Nanobody substitutions against the bacterial phosphocarrier protein HPr

Target, HPr: MVETTVTVRHEVGLHARPAAIFVKTAQGFDSSITLTNLTRGSDPVDAKSIIAVFKIAIAKDHEVRIQADGPDEEAALQSLKGLIESNFGE

Starting nanobody, numbered sequentially rather than by an antibody scheme: QVQLVESGGGLVQAGGSLRLSCAASGITLERYIVAWYRQDPGKQRALVARIFLLDLTDYDDSVKGRFTISRDNAKNTVHLQMNSLKPEDTAVYYCNAFDDYRGIEYWGQGTQVTVSS

This is the structural model for those sequences.
């Protein structure tokens, strides 16, 4: 299992198109992936579920934790962290 | 002027199929979360199926495996394919378009689905 912390800088947080991109990217990996909103103090949720991601209400400038556990855990973590750091290609 | 128009409802025998359509004018549905809700007489509207941006989907447990929501962005429409219909599926079905970023929501007028035994 690997994990990292990263700040979401997108104007809409992790909602709308950024959330859809994040979830679709997470679904491409075999590993179990969880996302936690550290700023709000949420429970970890399944990063492959768009409903779950919406429920933890990640806004602009919120710090989040990504955890990945599985055969491709390092690739998953780096891909999702990179997605957030690149502001979803925007 | 934004308008959502549902079509495709009607009377069908149990085990049959219907395809509902939601056509929009004044907005581009591709940019919206689009959902089908149902309303039984005397009850509040309940979510049936929802399609998010990039075609991620969510279904009520009672319709999983029987209903499929889809987008046709070229025609600015969203569809609900309803298979293996049961009398319990009888309701007025509403199209809903929601922009979660702006908090903007639109509703259609509804289409009746009646499933006979």
């Amino acid at each position: 299992m690997v994990e990292t912390t990263v700040t979401v800088r997108h104007e809409v947080g992790l909602h709308a198109r950024p959330a859809a991109i994040f979830v679709k990217t997470a679904q491409g990996f075999d590993s179990s992936i969880t996302l936690t909103n550290l700023t709000r103090g949420s429970d970890p949720v399944d990063a492959k579920s768009i409903i779950a991601v919406f429920k933890i209400a990640i806004a602009k400038d919120h710090e989040v934790r990504i955890q990945a556990d599985g055969p491709d855990e390092e690739a998953a973590l780096q891909s999702l962290k990179g997605l957030i750091e690149s502001n979803f290609g925007e | 002027q934004v308008q959502l128009v549902e079509s495709g409802g009607g009377l069908v025998q149990a085990g049959g199929s219907l395809r509902l359509s939601c056509a929009a004018s004044g907005i581009t549905l591709e940019r919206y979360i689009v959902a089908w809700y149902r309303q039984d007489p005397g009850k509040q509207r309940a979510l049936v199926a929802r399609i998010f941006l990039l075609d991620l989907t969510d279904y009520d447990d009672s319709v999983k495996g029987r209903f499929t929501i889809s987008r046709d962005n070229a025609k600015n429409t969203v569809h609900l394919q309803m298979n293996s219909l049961k009398p319990e599926d009888t309701a007025v079905y509403y199209c809903n378009a929601f922009d979660d970023y702006r908090g903007i929501e639109y509703w259609g007028q509804g289409t009746q689905v009646t499933v006979s035994s």

All structures and binding outcomes here were computed, not measured.

Mutant 1. Predicted affinity following Leu54→Trp/Leu56→Ile/Asp58→Asn turned out far lower. In the starting binder's CDR2, Leu54 lay against target Ala20, Ile21 and Lys24, with a backbone hydrogen bond to Lys24. Leu56 touched target Ala20, Val23, Lys24 and Ile50, and Asp58 met target Ile51. The mutant could not be placed reliably, perhaps because this largely nonpolar helical surface was sensitive to side-chain shape.

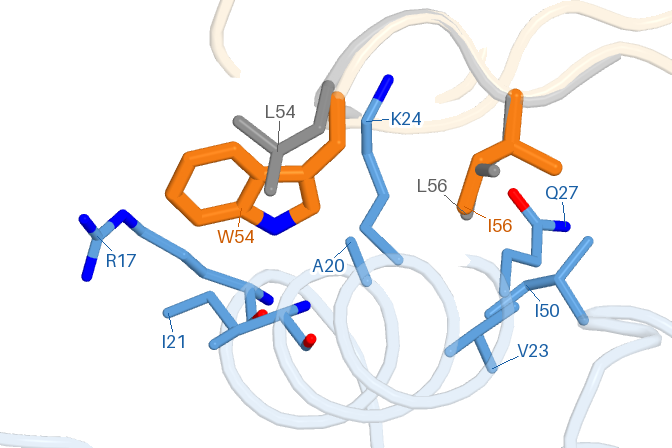
Leu56→Ile/Leu54→Trp on the earlier pose near target Ala20, Val23 and Lys24, with old side chains gray, new ones orange and target residues blue. Dashes in these pictures mark polar contacts in a single prediction; the text follows the consensus of the predictions, so the two can differ.

Mutant 2. Against the target, the Leu54→Pro/Leu56→Phe/Tyr101→Phe form was predicted to perform far worse than the running best, still the starting design. No dependable complex emerged. Proline would constrain CDR2, and phenylalanine would put a broad ring in Leu56's seat. Tyr101, in CDR3 against target Val12, lost only its hydroxyl.

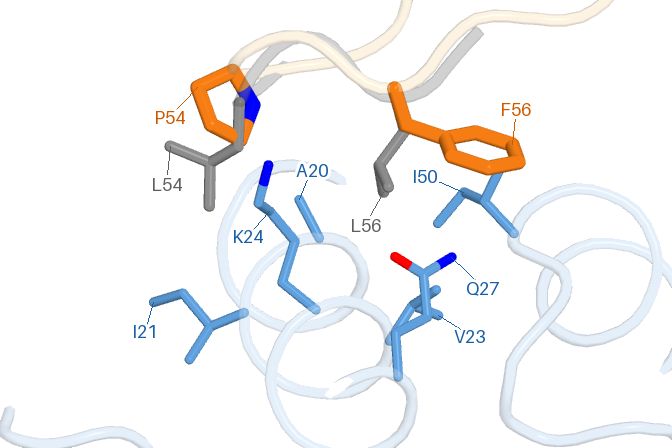
Leu56→Phe/Leu54→Pro on the earlier pose, beside target Ala20, Lys24 and Ile50.

Mutant 3. Modeled binding after Leu53→Met/Leu56→Val/Asp58→Val was much weaker, and the binding geometry was uncertain. Leu53, in CDR2, had rested on target Ala16 and Arg17. Methionine was more flexible, while the shorter Val56 may have fallen short of the surface leucine had covered.

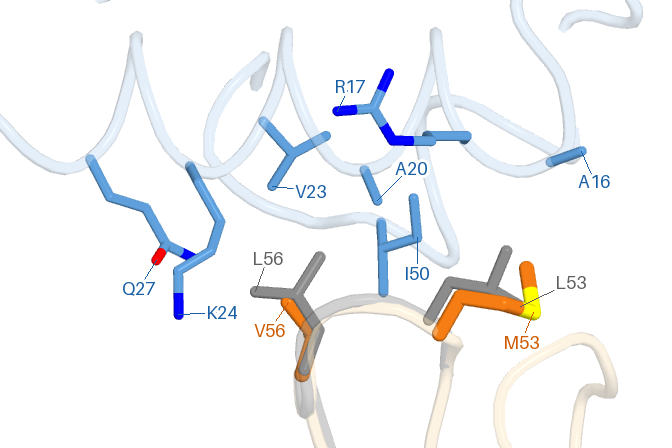
Leu56→Val/Leu53→Met on the earlier pose, near target Ala16, Arg17 and Val23.

Mutant 4. The modeled complex suggested that Arg31→Glu/Phe52→Trp, versus the running best, tightened binding. Arg31 in CDR1 had made no lasting contact, whereas Glu31 formed a salt bridge with target Arg17. Trp52 in CDR2 kept phenylalanine's contacts with target Ile50, Ile51 and Phe54, though binder Ile33 lost touch with Phe54. The charge pairing and the larger ring could each have helped. Both substitutions were carried forward.

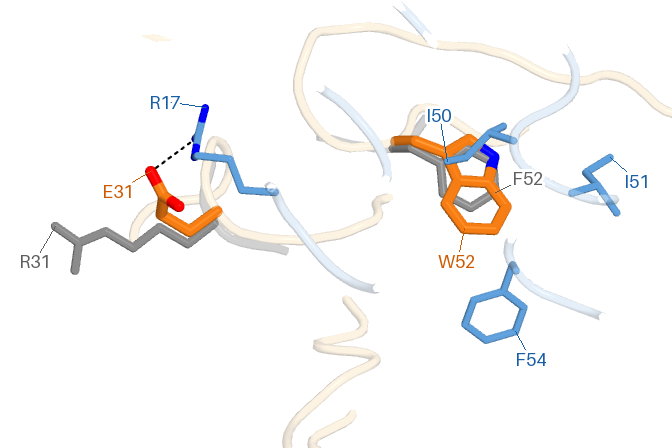
Phe52→Trp/Arg31→Glu with target Arg17, Ile50, Ile51 and Phe54.

Mutant 5. The predicted grip of the Leu56→Thr/Asp58→His/Asp100→Val variant loosened greatly, leaving no credible placement. Asp100 in CDR3 had hydrogen-bonded to the backbone of target Ala16 and leaned on target Phe54. A valine side chain could not accept that bond, and Thr56 brought a hydroxyl to a mostly nonpolar site.

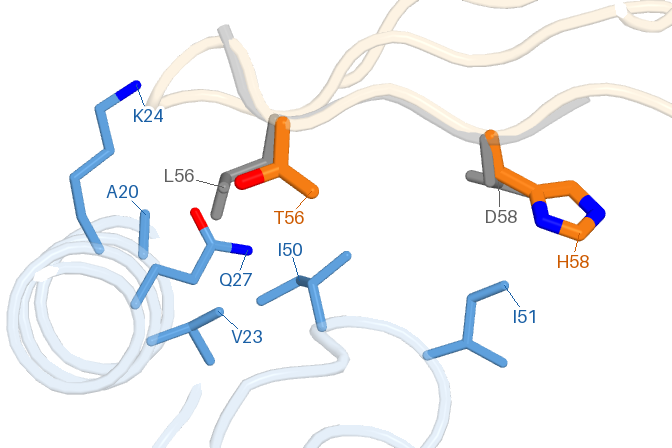
Leu56→Thr/Asp58→His on the earlier pose, near target Val23, Ile50 and Ile51.

Mutant 6. The Glu30→Ser/Tyr32→Leu/Leu53→Pro variant was assessed; the predicted verdict was beneficial. In CDR1, Glu30 had only grazed target Arg17, and Ser30, Tyr32 and Leu32 made no persistent contact. Pro53 retained leucine's contacts with target Ala16 and Arg17. Binder Ile33 gained packing against target Ala16, and Asp100 against target His15 and Ala16, while Trp52 left target Ile51. A compact, rigid proline may have seated the loops differently, but it was not tested alone. All three were kept.

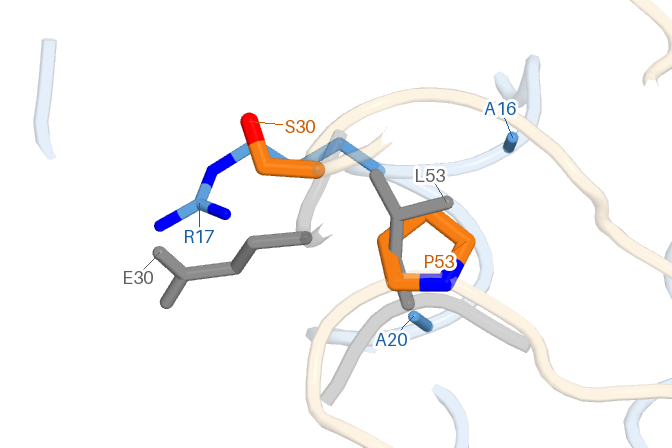
Leu53→Pro/Glu30→Ser beside target Ala16, Arg17 and Ala20.

Mutant 7. Computed affinity following Glu31→Asn/Pro53→Met/Asp100→Asn turned out far lower, with no trustworthy pose. The amides removed two negative charges, one paired with target Arg17 and one by target His15 and Ala16. Asparagine could still form hydrogen bonds, so charge may have mattered, although the loss of Pro53 confounded that reading.

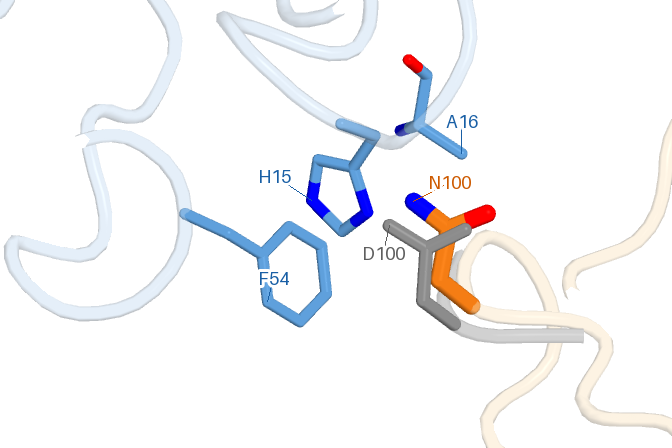
Asp100→Asn on the earlier pose, with target His15, Ala16 and Phe54.

Mutant 8. The Thr28→Ile/Tyr101→Arg form was predicted to perform on a par with the running best. Position 28 in CDR1 had no stable contact either way. Arg101 lay against target Val12 and His15 as tyrosine had, presumably through its aliphatic stem, suggesting that these loop residues did not need an aromatic partner. Neither substitution was kept.

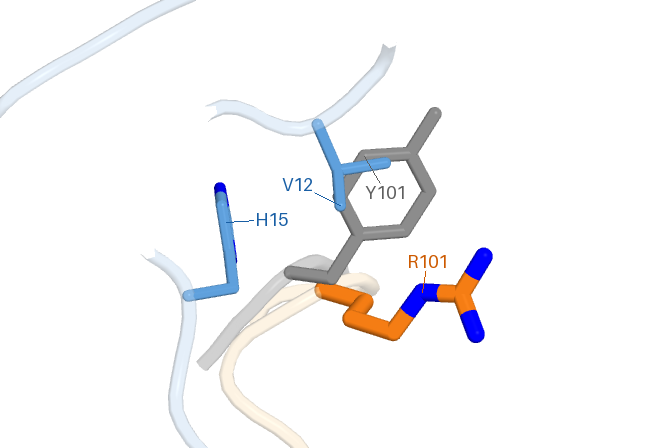
Tyr101→Arg beside target Val12 and His15.

Mutant 9. Predicted binding after Leu54→Asn/Asp58→Arg/Tyr101→Phe was much weaker, and the model settled on no clear arrangement. Asn54 offered a polar amide where leucine had covered target Ala20, Ile21 and Lys24, and Arg58 reversed the charge near target Ile51. Since position 101 had tolerated arginine, the CDR2 changes seemed the likelier cause.

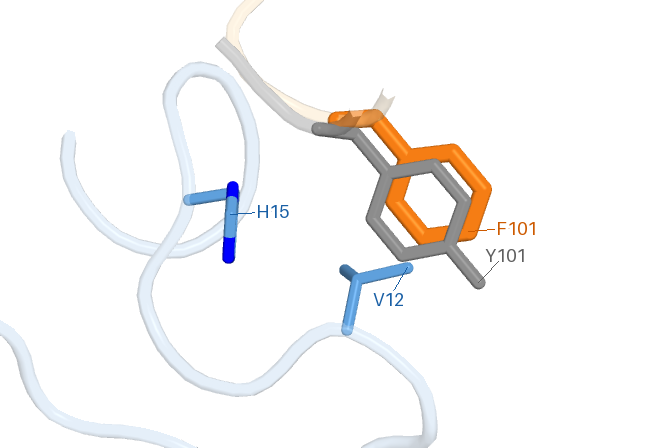
Tyr101→Phe on the earlier pose, next to target Val12 and His15.

Mutant 10. Modeling suggested that Val34→Ser/Tyr101→Leu/Arg102→Ser, versus the running best, tightened binding. Leu101 preserved the packing against target Val12 and His15, and binder Trp52 regained target Ile51. Position 34 in CDR1 and position 102 in CDR3 held no steady contacts before or after. The contacts explained the gain only partly, and the serines may have acted through loop shape or charge. All three were carried forward.

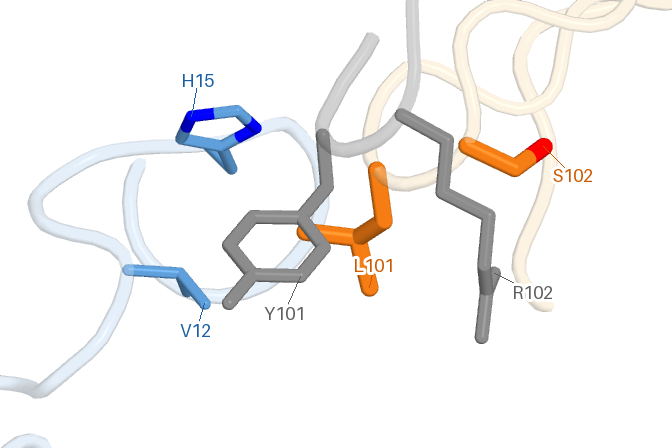
Tyr101→Leu/Arg102→Ser with target Val12 and His15.

Mutant 11. The modeled grip of the Glu31→Gln/Pro53→Asp variant loosened. Gln31 lost hold of target Arg17, and Asp53 took over the salt bridge but gave up proline's contact with target Ala16. Binder Ile33 also left Ala16, Leu101 shifted from target His15 to Ala16, and Leu54 reached Arg17. Moving the acid apparently did not compensate for the altered packing.

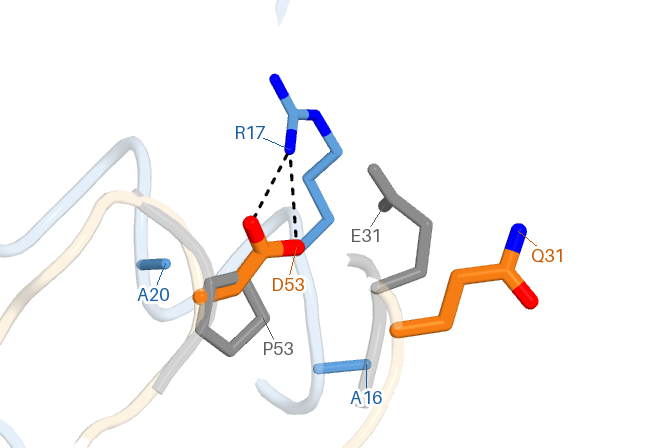
Pro53→Asp/Glu31→Gln near target Ala16, Arg17 and Ala20.

Mutant 12. The Pro53→His/Leu54→Met/Asp100→Gly variant was evaluated; the computed verdict was strongly detrimental, without a convincing complex. In the running best, Asp100 hydrogen-bonded to both target His15 and the Ala16 backbone, and packed against those residues and Phe54. Glycine removed that side chain entirely, while His53 and Met54 reshaped the CDR2 surface facing the target helix.

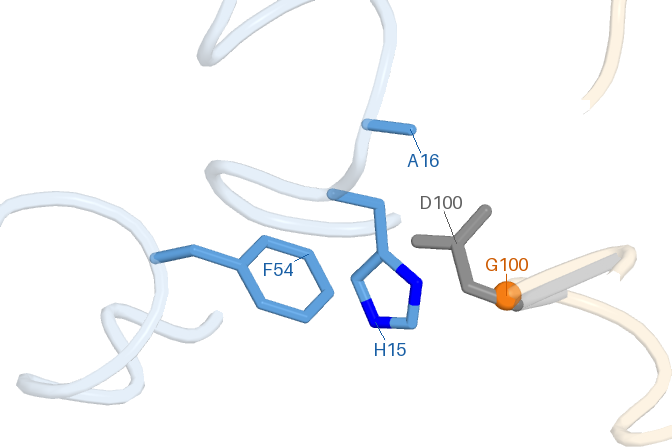
Asp100→Gly on the earlier pose, by target His15, Ala16 and Phe54.

Mutant 13. Predicted affinity following Trp52→Tyr/Pro53→Tyr turned out far lower. Tyr52 reached target Ile50 and Phe54 but not Ile51. Tyr53 still touched target Ala16 and Arg17, yet the Glu31 salt bridge disappeared, as did the packing of binder Ile33 on target Ala16 and of Asp100 on target His15. A bulky ring at 53 may have displaced the neighboring loops.

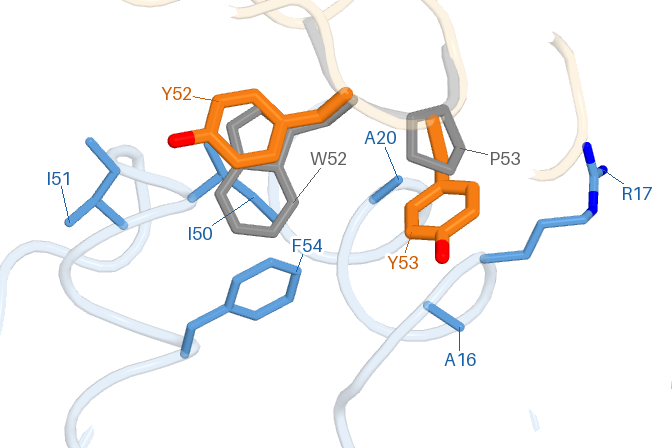
Trp52→Tyr/Pro53→Tyr with target Ala16, Arg17, Ile51 and Phe54.

Mutant 14. The Leu56→Val/Leu101→Gly/Ser102→Asp form was expected to perform far worse than the running best, and its placement was unreliable. Val56 shortened the side chain facing target Val23 and Ile50, Gly101 left nothing to cover target Val12 and His15, and Asp102 added charge at a noncontacting position. Packing was probably lost from two loops at once.

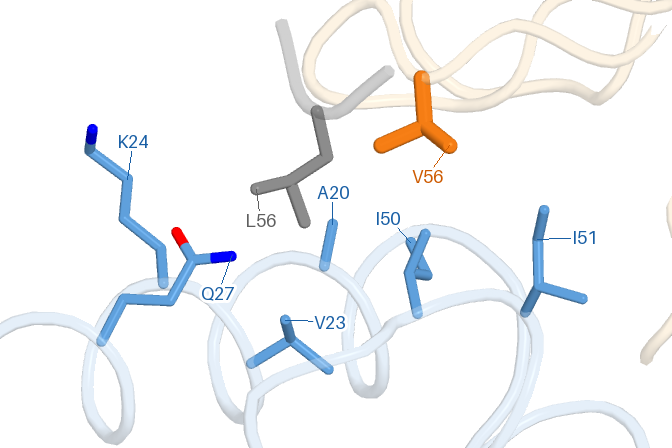
Leu56→Val among target Ala20, Val23, Lys24 and Ile50.

Mutant 15. Computed binding after Leu56→Ser/Leu101→His was much weaker, with no well-defined pose. Both leucines had supplied hydrocarbon surface. A small, polar serine seemed especially ill-suited to target Ala20, Val23 and Ile50, though His101 beside target Val12 and His15 could also have contributed.

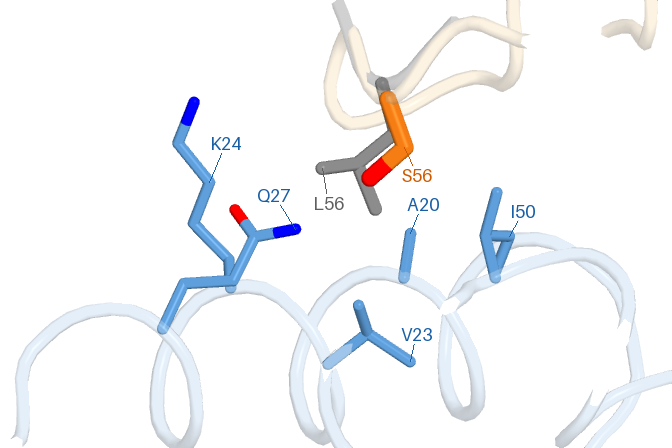
Leu56→Ser on the earlier pose, facing target Ala20, Val23 and Ile50.

Mutant 16. The modeling indicated that Ile33→Trp/Trp52→Ile/Asp100→Gly, versus the running best, greatly loosened binding. All three original residues had touched target Phe54, with Ile33 also meeting target Ala16. No reliable complex was found. Moving the large ring from 52 to 33 may have spoiled the fit around Phe54, and Asp100's hydrogen-bonding side chain was gone too.

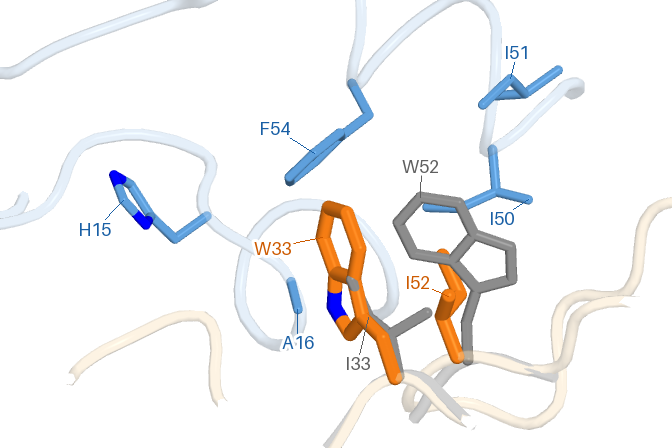
Trp52→Ile/Ile33→Trp on the earlier pose, near target Ala16, Ile51 and Phe54.

Mutant 17. The predicted grip of the Asp100→Leu/Leu101→Met variant loosened sharply, and its orientation was uncertain. Methionine was a conservative replacement beside target Val12. Leu100 resembled aspartate in shape but could not accept hydrogen bonds from target His15 or Ala16, making it the more plausible liability.

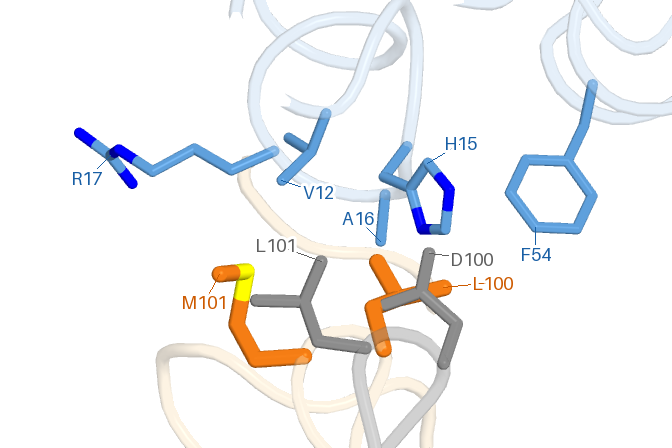
Asp100→Leu/Leu101→Met on the earlier pose, by target Val12, His15 and Ala16.

Mutant 18. The Pro53→Trp/Thr57→Met/Asp100→Leu variant was assessed; the predicted verdict was strongly detrimental. Thr57 in CDR2 had only brushed target Ile50, and without a dependable pose any new methionine contact was unknown. Trp53 may have crowded target Ala16 and Arg17, while Leu100 again lacked the carboxylate.

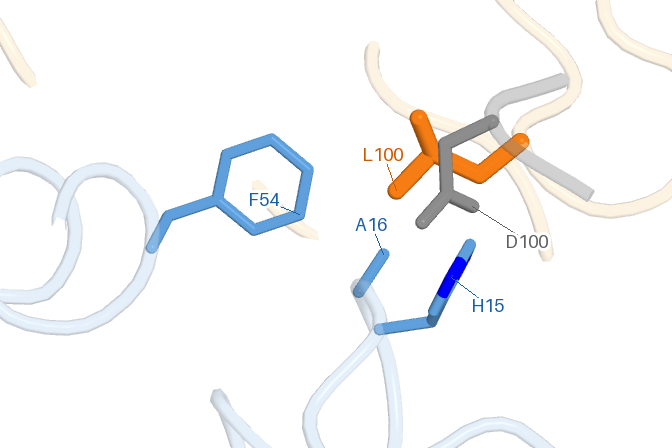
Asp100→Leu on the earlier pose, with target His15, Ala16 and Phe54.

Mutant 19. Modeled affinity following Glu31→Leu/Leu56→Tyr turned out far lower, with no credible binding mode. Leu31 could not form the salt bridge to target Arg17, and Tyr56 may have been too large for leucine's place among target Ala20, Val23, Lys24 and Ile50.

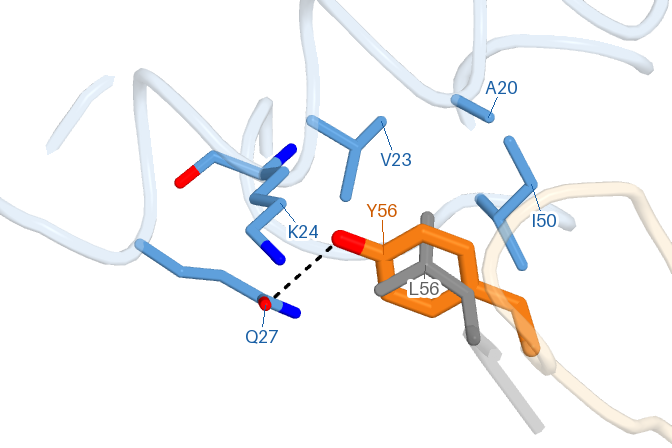
Leu56→Tyr near target Ala20, Val23, Lys24 and Ile50.

The overall best was mutant 10, which also carried the substitutions of mutants 4 and 6. It had a confidently modeled interface and was predicted to bind far better than the starting nanobody.

Final sequence: QVQLVESGGGLVQAGGSLRLSCAASGITLSELISAWYRQDPGKQRALVARIWPLDLTDYDDSVKGRFTISRDNAKNTVHLQMNSLKPEDTAVYYCNAFDDLSGIEYWGQGTQVTVSS

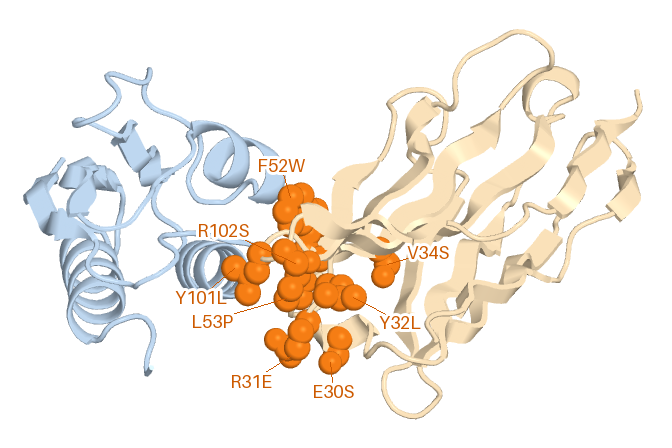
The final complex, with HPr pale blue, the nanobody pale orange and side chains differing from the start as orange spheres.

The predictions favored a binder that covered HPr's nonpolar helical surface and added two well-placed acids. On the binder, that meant leucines at 54 and 56 over the target's Ala20 to Lys24 stretch, tryptophan at 52 against target Ile50, Ile51 and Phe54, and Ile33 and a compact Pro53 by target Ala16. Glu31 paired with target Arg17, and Asp100 hydrogen-bonded to target His15 and the Ala16 backbone. Position 101 was more permissive, with tyrosine, arginine and leucine all reaching target Val12 and His15.

The predictions disfavored removing either acid, placing bulky rings at 53, and replacing Leu54 or Leu56, even with other hydrophobic residues. Mutants altering Asp58 also fared poorly, but each changed Leu56 or Leu54 as well. Because every mutant combined substitutions, these preferences remained inferences from recurring patterns.